A binder for this site has to cover a surface of mixed chemistry, where nonpolar helical side chains and a glycine-rich loop lie among charged residues. The target is the crossover junction endodeoxyribonuclease RuvC from the Patescibacteria group, and the design is an 80-residue minibinder. All structures and binding outcomes here are computed, and none comes from an experiment.

Target sequence: MRNNPSPYRVLGIDPGYGRLGIAVIEKIDGKEKLIFSECFETDSKKEKPERLGEIRVHLDAIIKTYTPSTLAVETLFFSKNKKTALSVAEARGVVTSCASAAGLSVFEYHPSDIKIAVAGYGGADKQQVQTMVQKLLKFAKIVRLDDEYDAIAVALTHLATYRRV

Starting binder, the initial lead: GEEELRRRLAVVLKRLEEFIERVEGKKPSFDKDVEWAKGMIKFADLRIRKGVSLERIILFYNSFLEEQKEKEEKEEKEEQ

The predicted pose of the binder on its target:
């Protein structure tokens, strides 16, 4: 019955206006593999509409290249930082709109859910999360790119909690 | 199936408890790791209720224990 395993690819996004964490992780037969990751930076010399357009164009290319079926993104939580929250919300809107238009299912995860799923503890700090990302994906020591790690973590959270039918 | 995975989880949780007993109050450099291990034990049922697979939990606990073993070995060499 298992002569053609069905790979599952999730696009993980840590949304930001100036910097966007991007990860594509594939799961085949219970094994997770990091296919692609980066920290994408928009051109700080451009106005907001053009920078949002850069996100859209770049994300369209990522989706075309890696053909994920699902977007995993952190739940937007507003508390105290109104200025950055608006730009982040706009970038997140571009991300989710682009994914939806391309036919991806969209899943959202709270920061505590991500910490529990990746580090086993909702009170985990960022270093503990990054350490476990490295162990779970078994990749070599890497230069820390927090936005990139955050995108990988949310993608792993989706894979850890998603049940195939 | 799931019954075997739950037995394996119980084994790994016991190993987390043994780690805590080995280092808590004896090796201050592990205080943050002890808190991490205690949190993992405390939140094991919550992760299952949130749908995290048992295989993933087991793999991740084993990865934690491997990391701590490496740290213990490194510190023993530096103390000599």
């Amino acid at each position: 019955m298992r002569n053609n395993p069905s790979p599952y690819r999730v696009l993980g996004i840590d949304p930001g206006y100036g910097r966007l964490g991007i990860a594509v992780i594939e799961k085949i037969d219970g094994k997770e593999k990091l296919i692609f990751s980066e920290c994408f930076e928009t051109d700080s010399k451009k106005e907001k509409p053009e920078r949002l357009g850069e996100i859209r164009v770049h994300l369209d290319a990522i989706i075309k290249t890696y053909t994920p079926s699902t977007l995993a993104v952190e739940t937007l939580f507003f508390s105290k930082n109104k200025k950055t929250a608006l730009s982040v919300a706009e970038a997140r809107g571009v991300v989710t709109s682009c994914a939806s238009a391309a036919g991806l299912s969209v899943f959202e995860y709270h920061p505590s859910d991500i910490k529990i799923a990746v580090a086993g503890y909702g009170g985990a700090d960022k270093q503990q999360v990054q350490t476990m990302v490295q162990k779970l994906l078994k990749f070599a020591k890497i230069v820390r790119l927090d936005d990139e790690y955050d995108a990988i973590a949310v993608a792993l959270t989706h894979l850890a909690t998603y049940r195939r039918v | 199936g799931e019954e075997e995975l739950r037995r394996r989880l119980a084994v790994v949780l016991k190993r987390l408890e043994e780690f805590i007993e080995r280092v808590e109050g004896k090796k201050p450099s592990f205080d943050k790791d002890v808190e991490w291990a205690k949190g993992m034990i405390k939140f094991a049922d919550l992760r299952i209720r949130k749908g995290v697979s048992l295989e993933r939990i087991i793999l991740f606990y084993n990865s934690f224990l491997e990391e701590q073993k490496e740290k213990e070995e490194k510190e023993e060499k530096e103390e000599q």

Q: Binder F60, in helix 3, rests against target V118, A119, G120, M132 and L136. Does the F60V mutant gain or lose affinity?

A: It gains a great deal of predicted affinity and becomes the current lead. Valine only grazes those residues and target A117. Elsewhere, the binder's G51 backbone gains a hydrogen bond to target R163, binder R56 gains one to the target's A117 backbone, and binder E67 meets target T131. The smaller side chain may let the surrounding surfaces settle together.

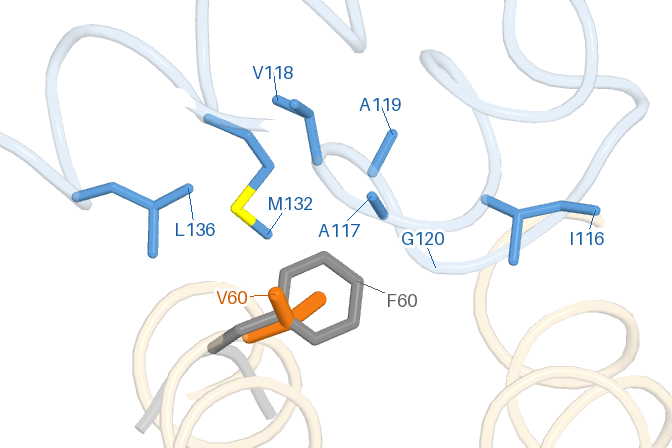
F60V, with the old side chain gray, the new one orange and target residues, including V118, A119, M132 and L136, blue. Here and below, any dashes link polar atoms that lie close in one sampled model; the discussion ignores those that don't recur across predictions.

Q: In binder helix 2, E35 skims target Y121 and M40 lies against target G120. Would you estimate that E35F with M40L strengthens, weakens or preserves binding?

A: It weakens binding, by this estimate, and neither mutation is kept. F35 sits against target Y121 and L40 still covers target G120, but binder R47 loses its hydrogen bond to that glycine's backbone. Neither mutation can be blamed separately.

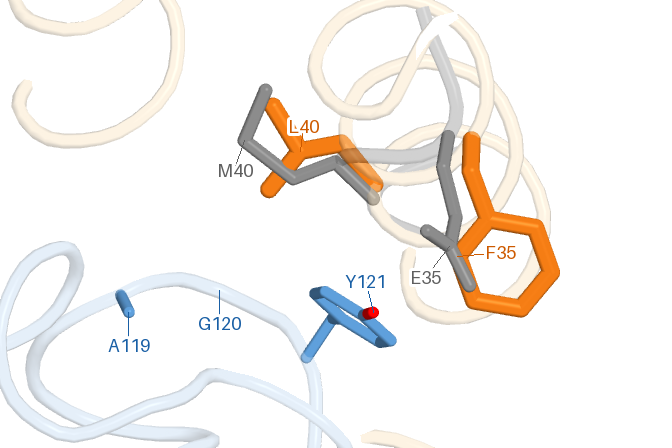
M40L and E35F beside target A119, G120 and Y121.

Q: Can M40Y, which replaces the methionine over target G120, be regarded as beneficial for engagement?

A: No, it is predicted to be highly detrimental. Y40 contacts target G120 and Y121 and hydrogen-bonds to the target's A119 backbone. Binder W36 loses its own bond to that backbone and its contact with target M132, while binder K32 loses its salt bridge to target D125. Tyrosine appears to compete with its neighbours.

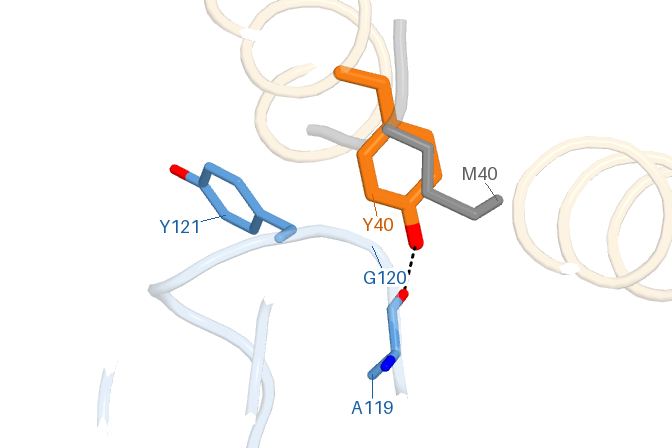
M40Y with target A119, G120 and Y121.

Q: Binder M40 covers target G120, and binder F64, in helix 3, brushes target M132. What do you predict M40S with F64M does to complex formation?

A: Complex formation is predicted to be strongly disfavoured. S40 makes only faint contact with target A119, G120 and Y121, as does M64 with target A119 and M132. Lost nonpolar bulk at either position could be responsible.

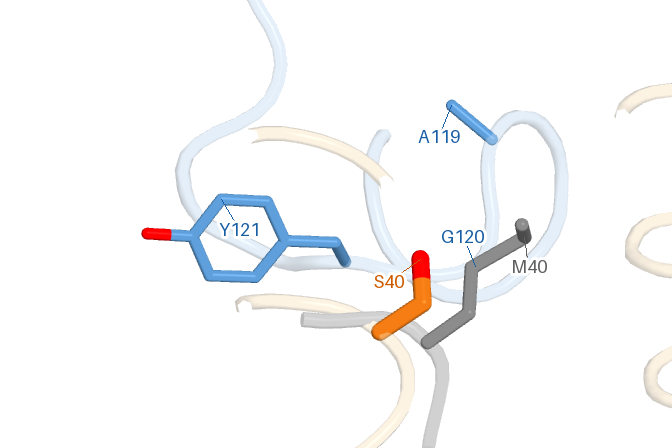
M40S near target A119, G120 and Y121.

Q: Binder R47, in helix 2, lies along target I116 and G120 and hydrogen-bonds to the latter's backbone. Might R47E be expected to bind more poorly?

A: No; predicted binding is similar, and the current lead stands. Glutamate touches the same residues without the hydrogen bond, and binder G51 loses its bond to target R163. Tolerance of the reversal suggests that positive charge is not needed here.

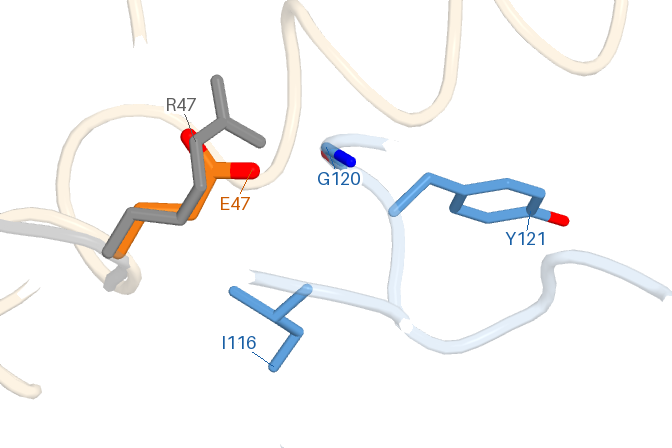
R47E beside target I116, G120 and Y121.

Q: Does F64A, which removes the ring that brushes target M132, make this binder stickier?

A: No, it is predicted to be much less sticky. Alanine still grazes target M132, and binder R56 loses its bond to the target's A117 backbone. The direct contact hardly explains so large a loss; the ring may support the binder's own fold.

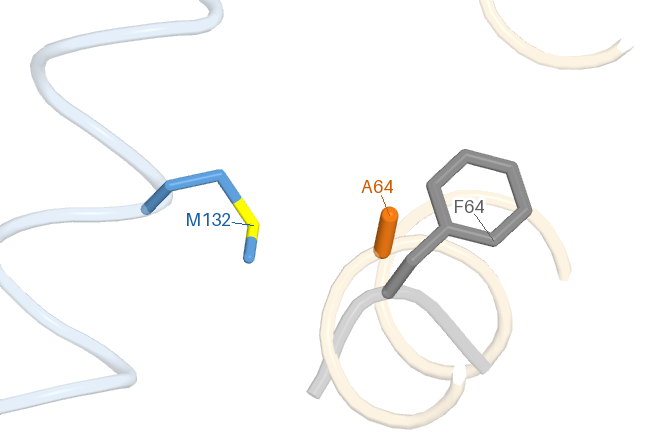
F64A next to target M132.

Q: Binder E67, in helix 3, leans on target T131 and K135 and forms a salt bridge with the lysine. Does E67H gain or lose affinity?

A: Neither; predicted affinity is about unchanged, and the mutation is not kept. Histidine retains both contacts without the salt bridge, so this ion pair probably contributes little.

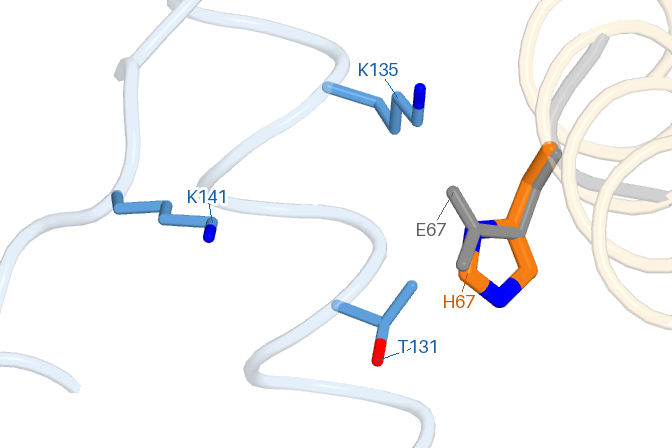
E67H with target T131, K135 and K141.

Q: M40F puts a phenyl ring where methionine meets target G120. What is your best estimate: does it strengthen, weaken or preserve binding?

A: It weakens binding greatly, by this estimate. F40 reaches target Y121 as well as G120, while binder E67 parts from target T131. Together with M40Y, this suggests that a rigid ring fits the loop less well than flexible methionine.

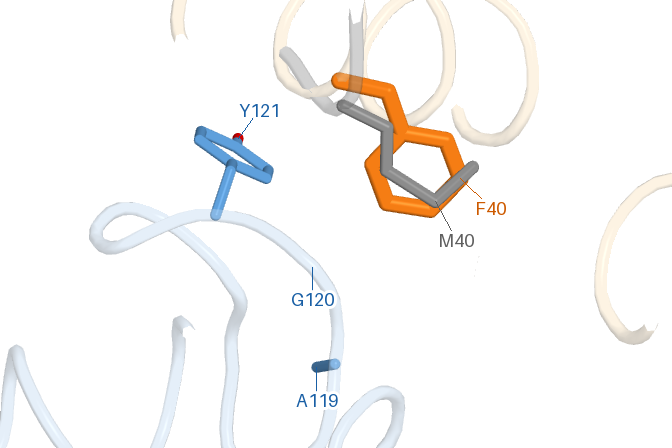
M40F beside target A119, G120 and Y121.

Q: Binder K32, in helix 2, forms a salt bridge with target D125. Can K32L be considered beneficial for engaging the target?

A: No, it is modelled as detrimental. Leucine cannot pair with the aspartate and only skims target Q128, which is probably too little to replace the charge attraction.

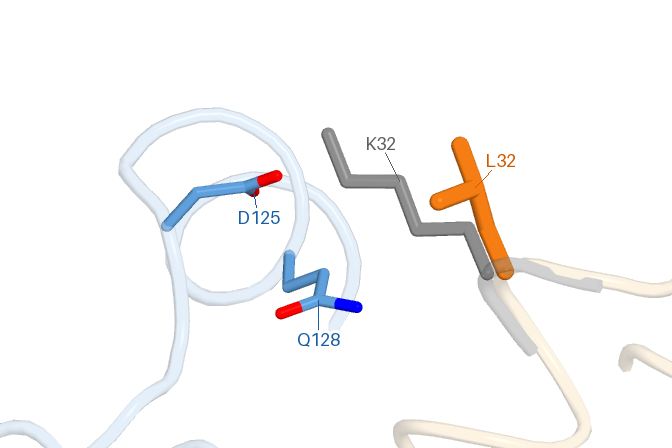
K32L with target D125 and Q128.

Q: Binder E35 has only glancing contact with target Y121. How do you predict E35K affects complex formation?

A: It is predicted to leave complex formation essentially unaffected and is not kept. Lysine touches the tyrosine just as lightly, and binder K32 adds a contact with target Q128. Position 35 seems too peripheral for its charge to matter much.

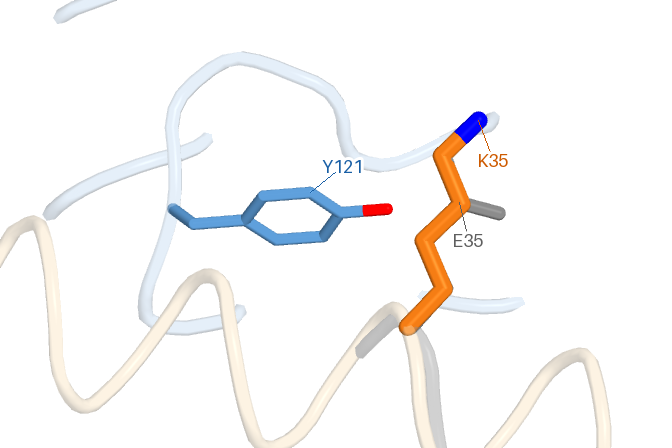
E35K near target Y121.

Q: Binder G51, in the loop between helices 2 and 3, hydrogen-bonds through its backbone to target R163. Might the G51I mutant bind more poorly?

A: Yes, much poorer binding is expected. Isoleucine gives up that bond and presses on target D113, which loses its salt bridge with binder K50. Binder R47 also lets go of target G120. A branched side chain plausibly crowds this turn or resists a backbone shape that glycine allows.

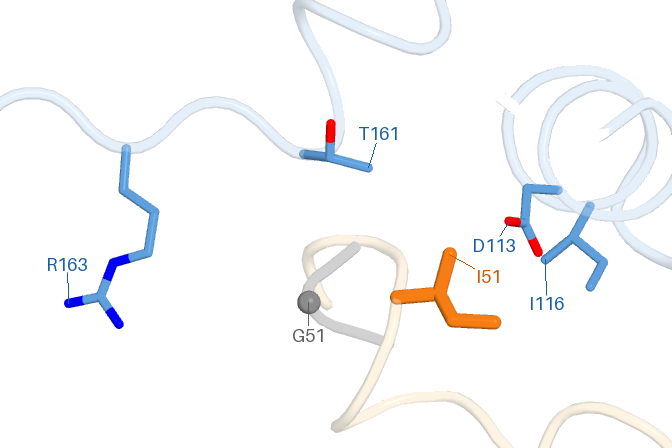
G51I among target D113, I116, T161 and R163.

Q: F64R swaps the ring at the edge of target M132 for arginine. Does that make the binder stickier?

A: No, it is computed to be far less sticky. Arginine makes fuller contact with target M132, yet binder R56 loses its bond to the target's A117 backbone, as with F64A. Both results fit a structural role for the nonpolar ring.

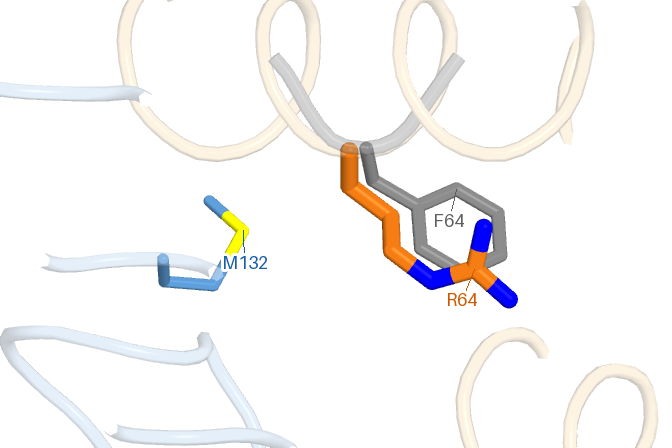
F64R next to target M132.

Q: Binder loop residue S53 shares a backbone-to-backbone hydrogen bond with target A160. Does S53P gain or lose affinity?

A: It loses predicted affinity. Proline only grazes target A160 and R163, and its lack of an amide hydrogen may explain the missing bond. The loop probably shifts too, since binder G51 loses its bond to target R163 and binder R56 its bond to the target's L156 backbone.

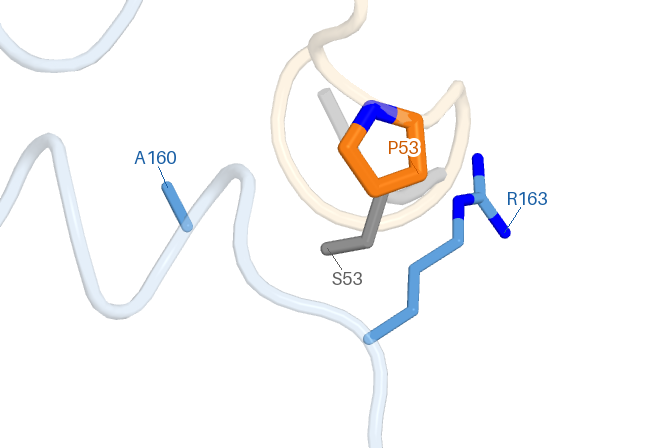
S53P with target A160 and R163.

Q: Binder R47 contacts target I116 and G120, bonding to the glycine's backbone. Would you estimate that R47M strengthens, weakens or preserves binding?

A: It strengthens binding, by this estimate, and joins F60V in the current lead. Methionine keeps both contacts without the hydrogen bond, and binder F43 now reaches target G122. Since glutamate merely matches arginine, this largely nonpolar patch may prefer an uncharged neighbour.

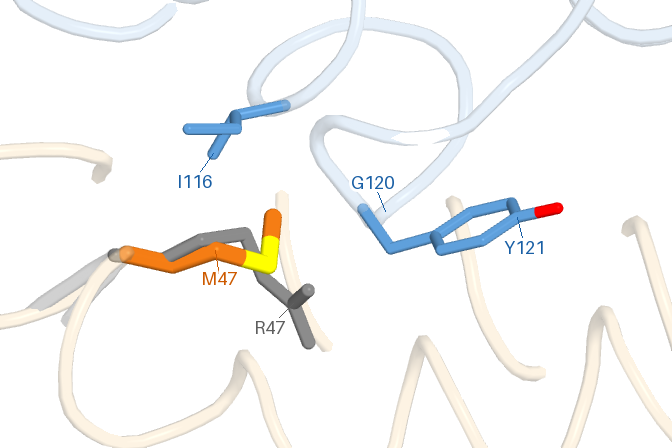
R47M beside target I116, G120 and Y121.

Q: Can M40R, placing arginine where methionine covers target G120, be regarded as beneficial?

A: No, it is predicted to be very detrimental. R40 lies against target Y121 and bonds to the target's A119 backbone. As with M40Y, binder W36 loses its hold on target A119 and M132, and binder K32 its bridge to target D125. The new hydrogen bond again seems to displace more valuable interactions.

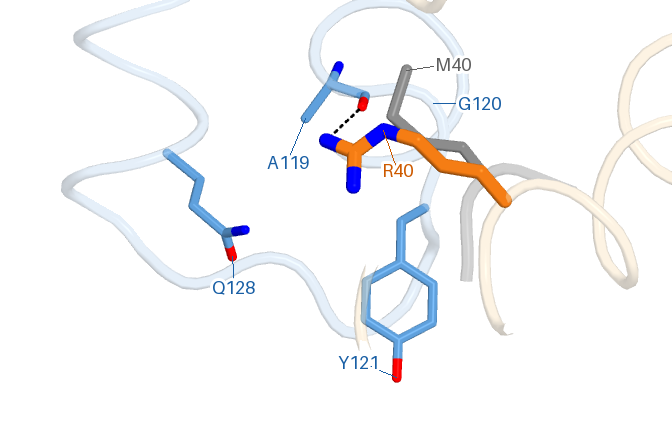
M40R with target A119, G120, Y121 and Q128.

Q: Binder M47 rests on target I116 and G120, while binder E67 touches target T131 and ion-pairs with target K135. What do you predict M47A with E67I does to complex formation?

A: Complex formation is predicted to be favoured, and both mutations enter the current lead. A47 only brushes target I116. I67 lies against target K135, and binder E66 takes over the salt bridge to that lysine. Isoleucine may suit the lysine's hydrocarbon stem, but the gain cannot be assigned to either mutation alone.

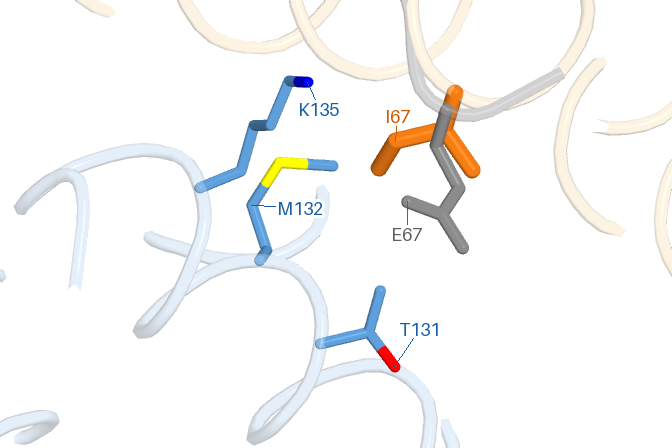
E67I beside target T131, M132 and K135.

Q: Binder R56, in helix 3, forms a salt bridge with target E32, bonds to the backbones of target A117 and L156, and touches target A160. Might R56W be expected to bind more poorly?

A: No; similar binding is expected, and arginine stays. Tryptophan keeps the bond to target A117 and spreads over target E32, L136, L156 and A160, while binder V60 loosens from target V118 and A119. The added packing may roughly repay what is lost.

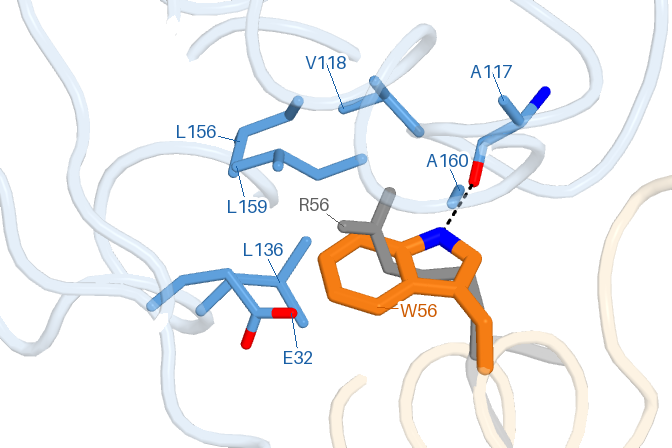
R56W among target residues including E32, A117, L136, L156 and A160.

Q: Binder W36, in helix 2, bonds to the target's A119 backbone and nestles against target Y121, Q128 and M132. Does W36N make the binder stickier?

A: No, it is predicted to be much less sticky. Asparagine touches and hydrogen-bonds to target Y121 and Q128 but gives up the interactions with target A119 and M132. Binder F43 also leaves target G122. A small amide apparently cannot replace the indole's reach and nonpolar area.

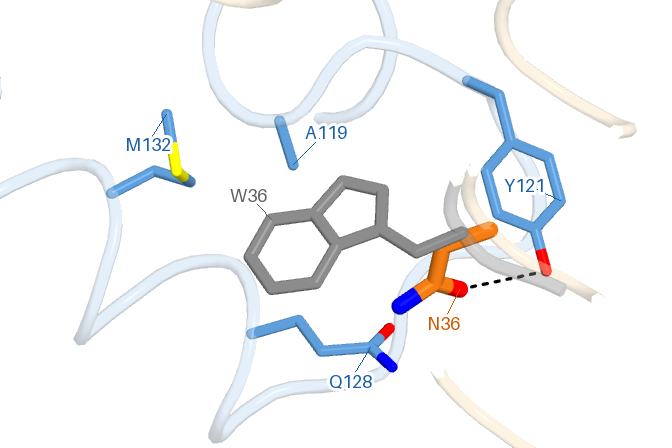
W36N with target A119, Y121, Q128 and M132.

The best design of the series differs from the start by F60V, R47A and E67I. It is predicted to bind far better, and its interface is modelled with confidence.

Its sequence: GEEELRRRLAVVLKRLEEFIERVEGKKPSFDKDVEWAKGMIKFADLAIRKGVSLERIILVYNSFLEIQKEKEEKEEKEEQ

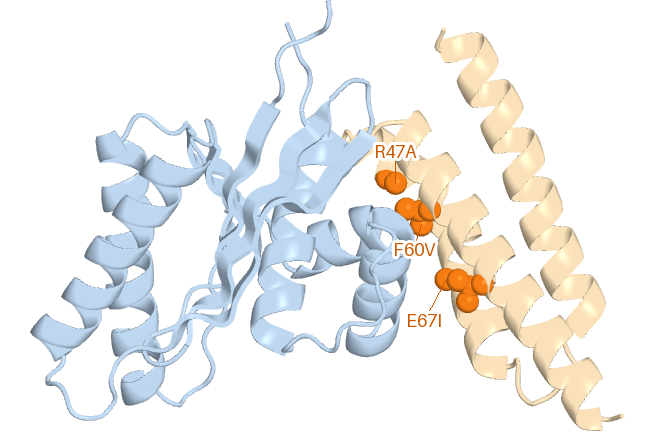
The whole final complex, with the target pale blue, the binder pale orange and side chains that differ from the start as orange spheres.

The predictions favour a binder whose helix 2 fits closely over the target's glycine-rich loop. That means tryptophan at binder position 36, combining broad packing with a bond to the target's A119 backbone, flexible methionine at 40 over target G120, and lysine at 32 opposite target D125. Binder position 47 fares best uncharged, as methionine or, alongside E67I, as alanine. In the binder's loop, G51 and S53 are preferred, the latter bonding to the backbone of target A160.

On binder helix 3, the predictions favour compact valine over phenylalanine at 60, but phenylalanine at 64 despite its slight contact. Position 56 accepts either arginine's polar bonds or tryptophan's packing, and 67 needs no negative charge to sit against target K135. What they disfavour is a ring or arginine at 40, a small polar residue at 36, a small or charged one at 64, loss of the salt bridge at 32, and added bulk or rigidity in the binder's loop.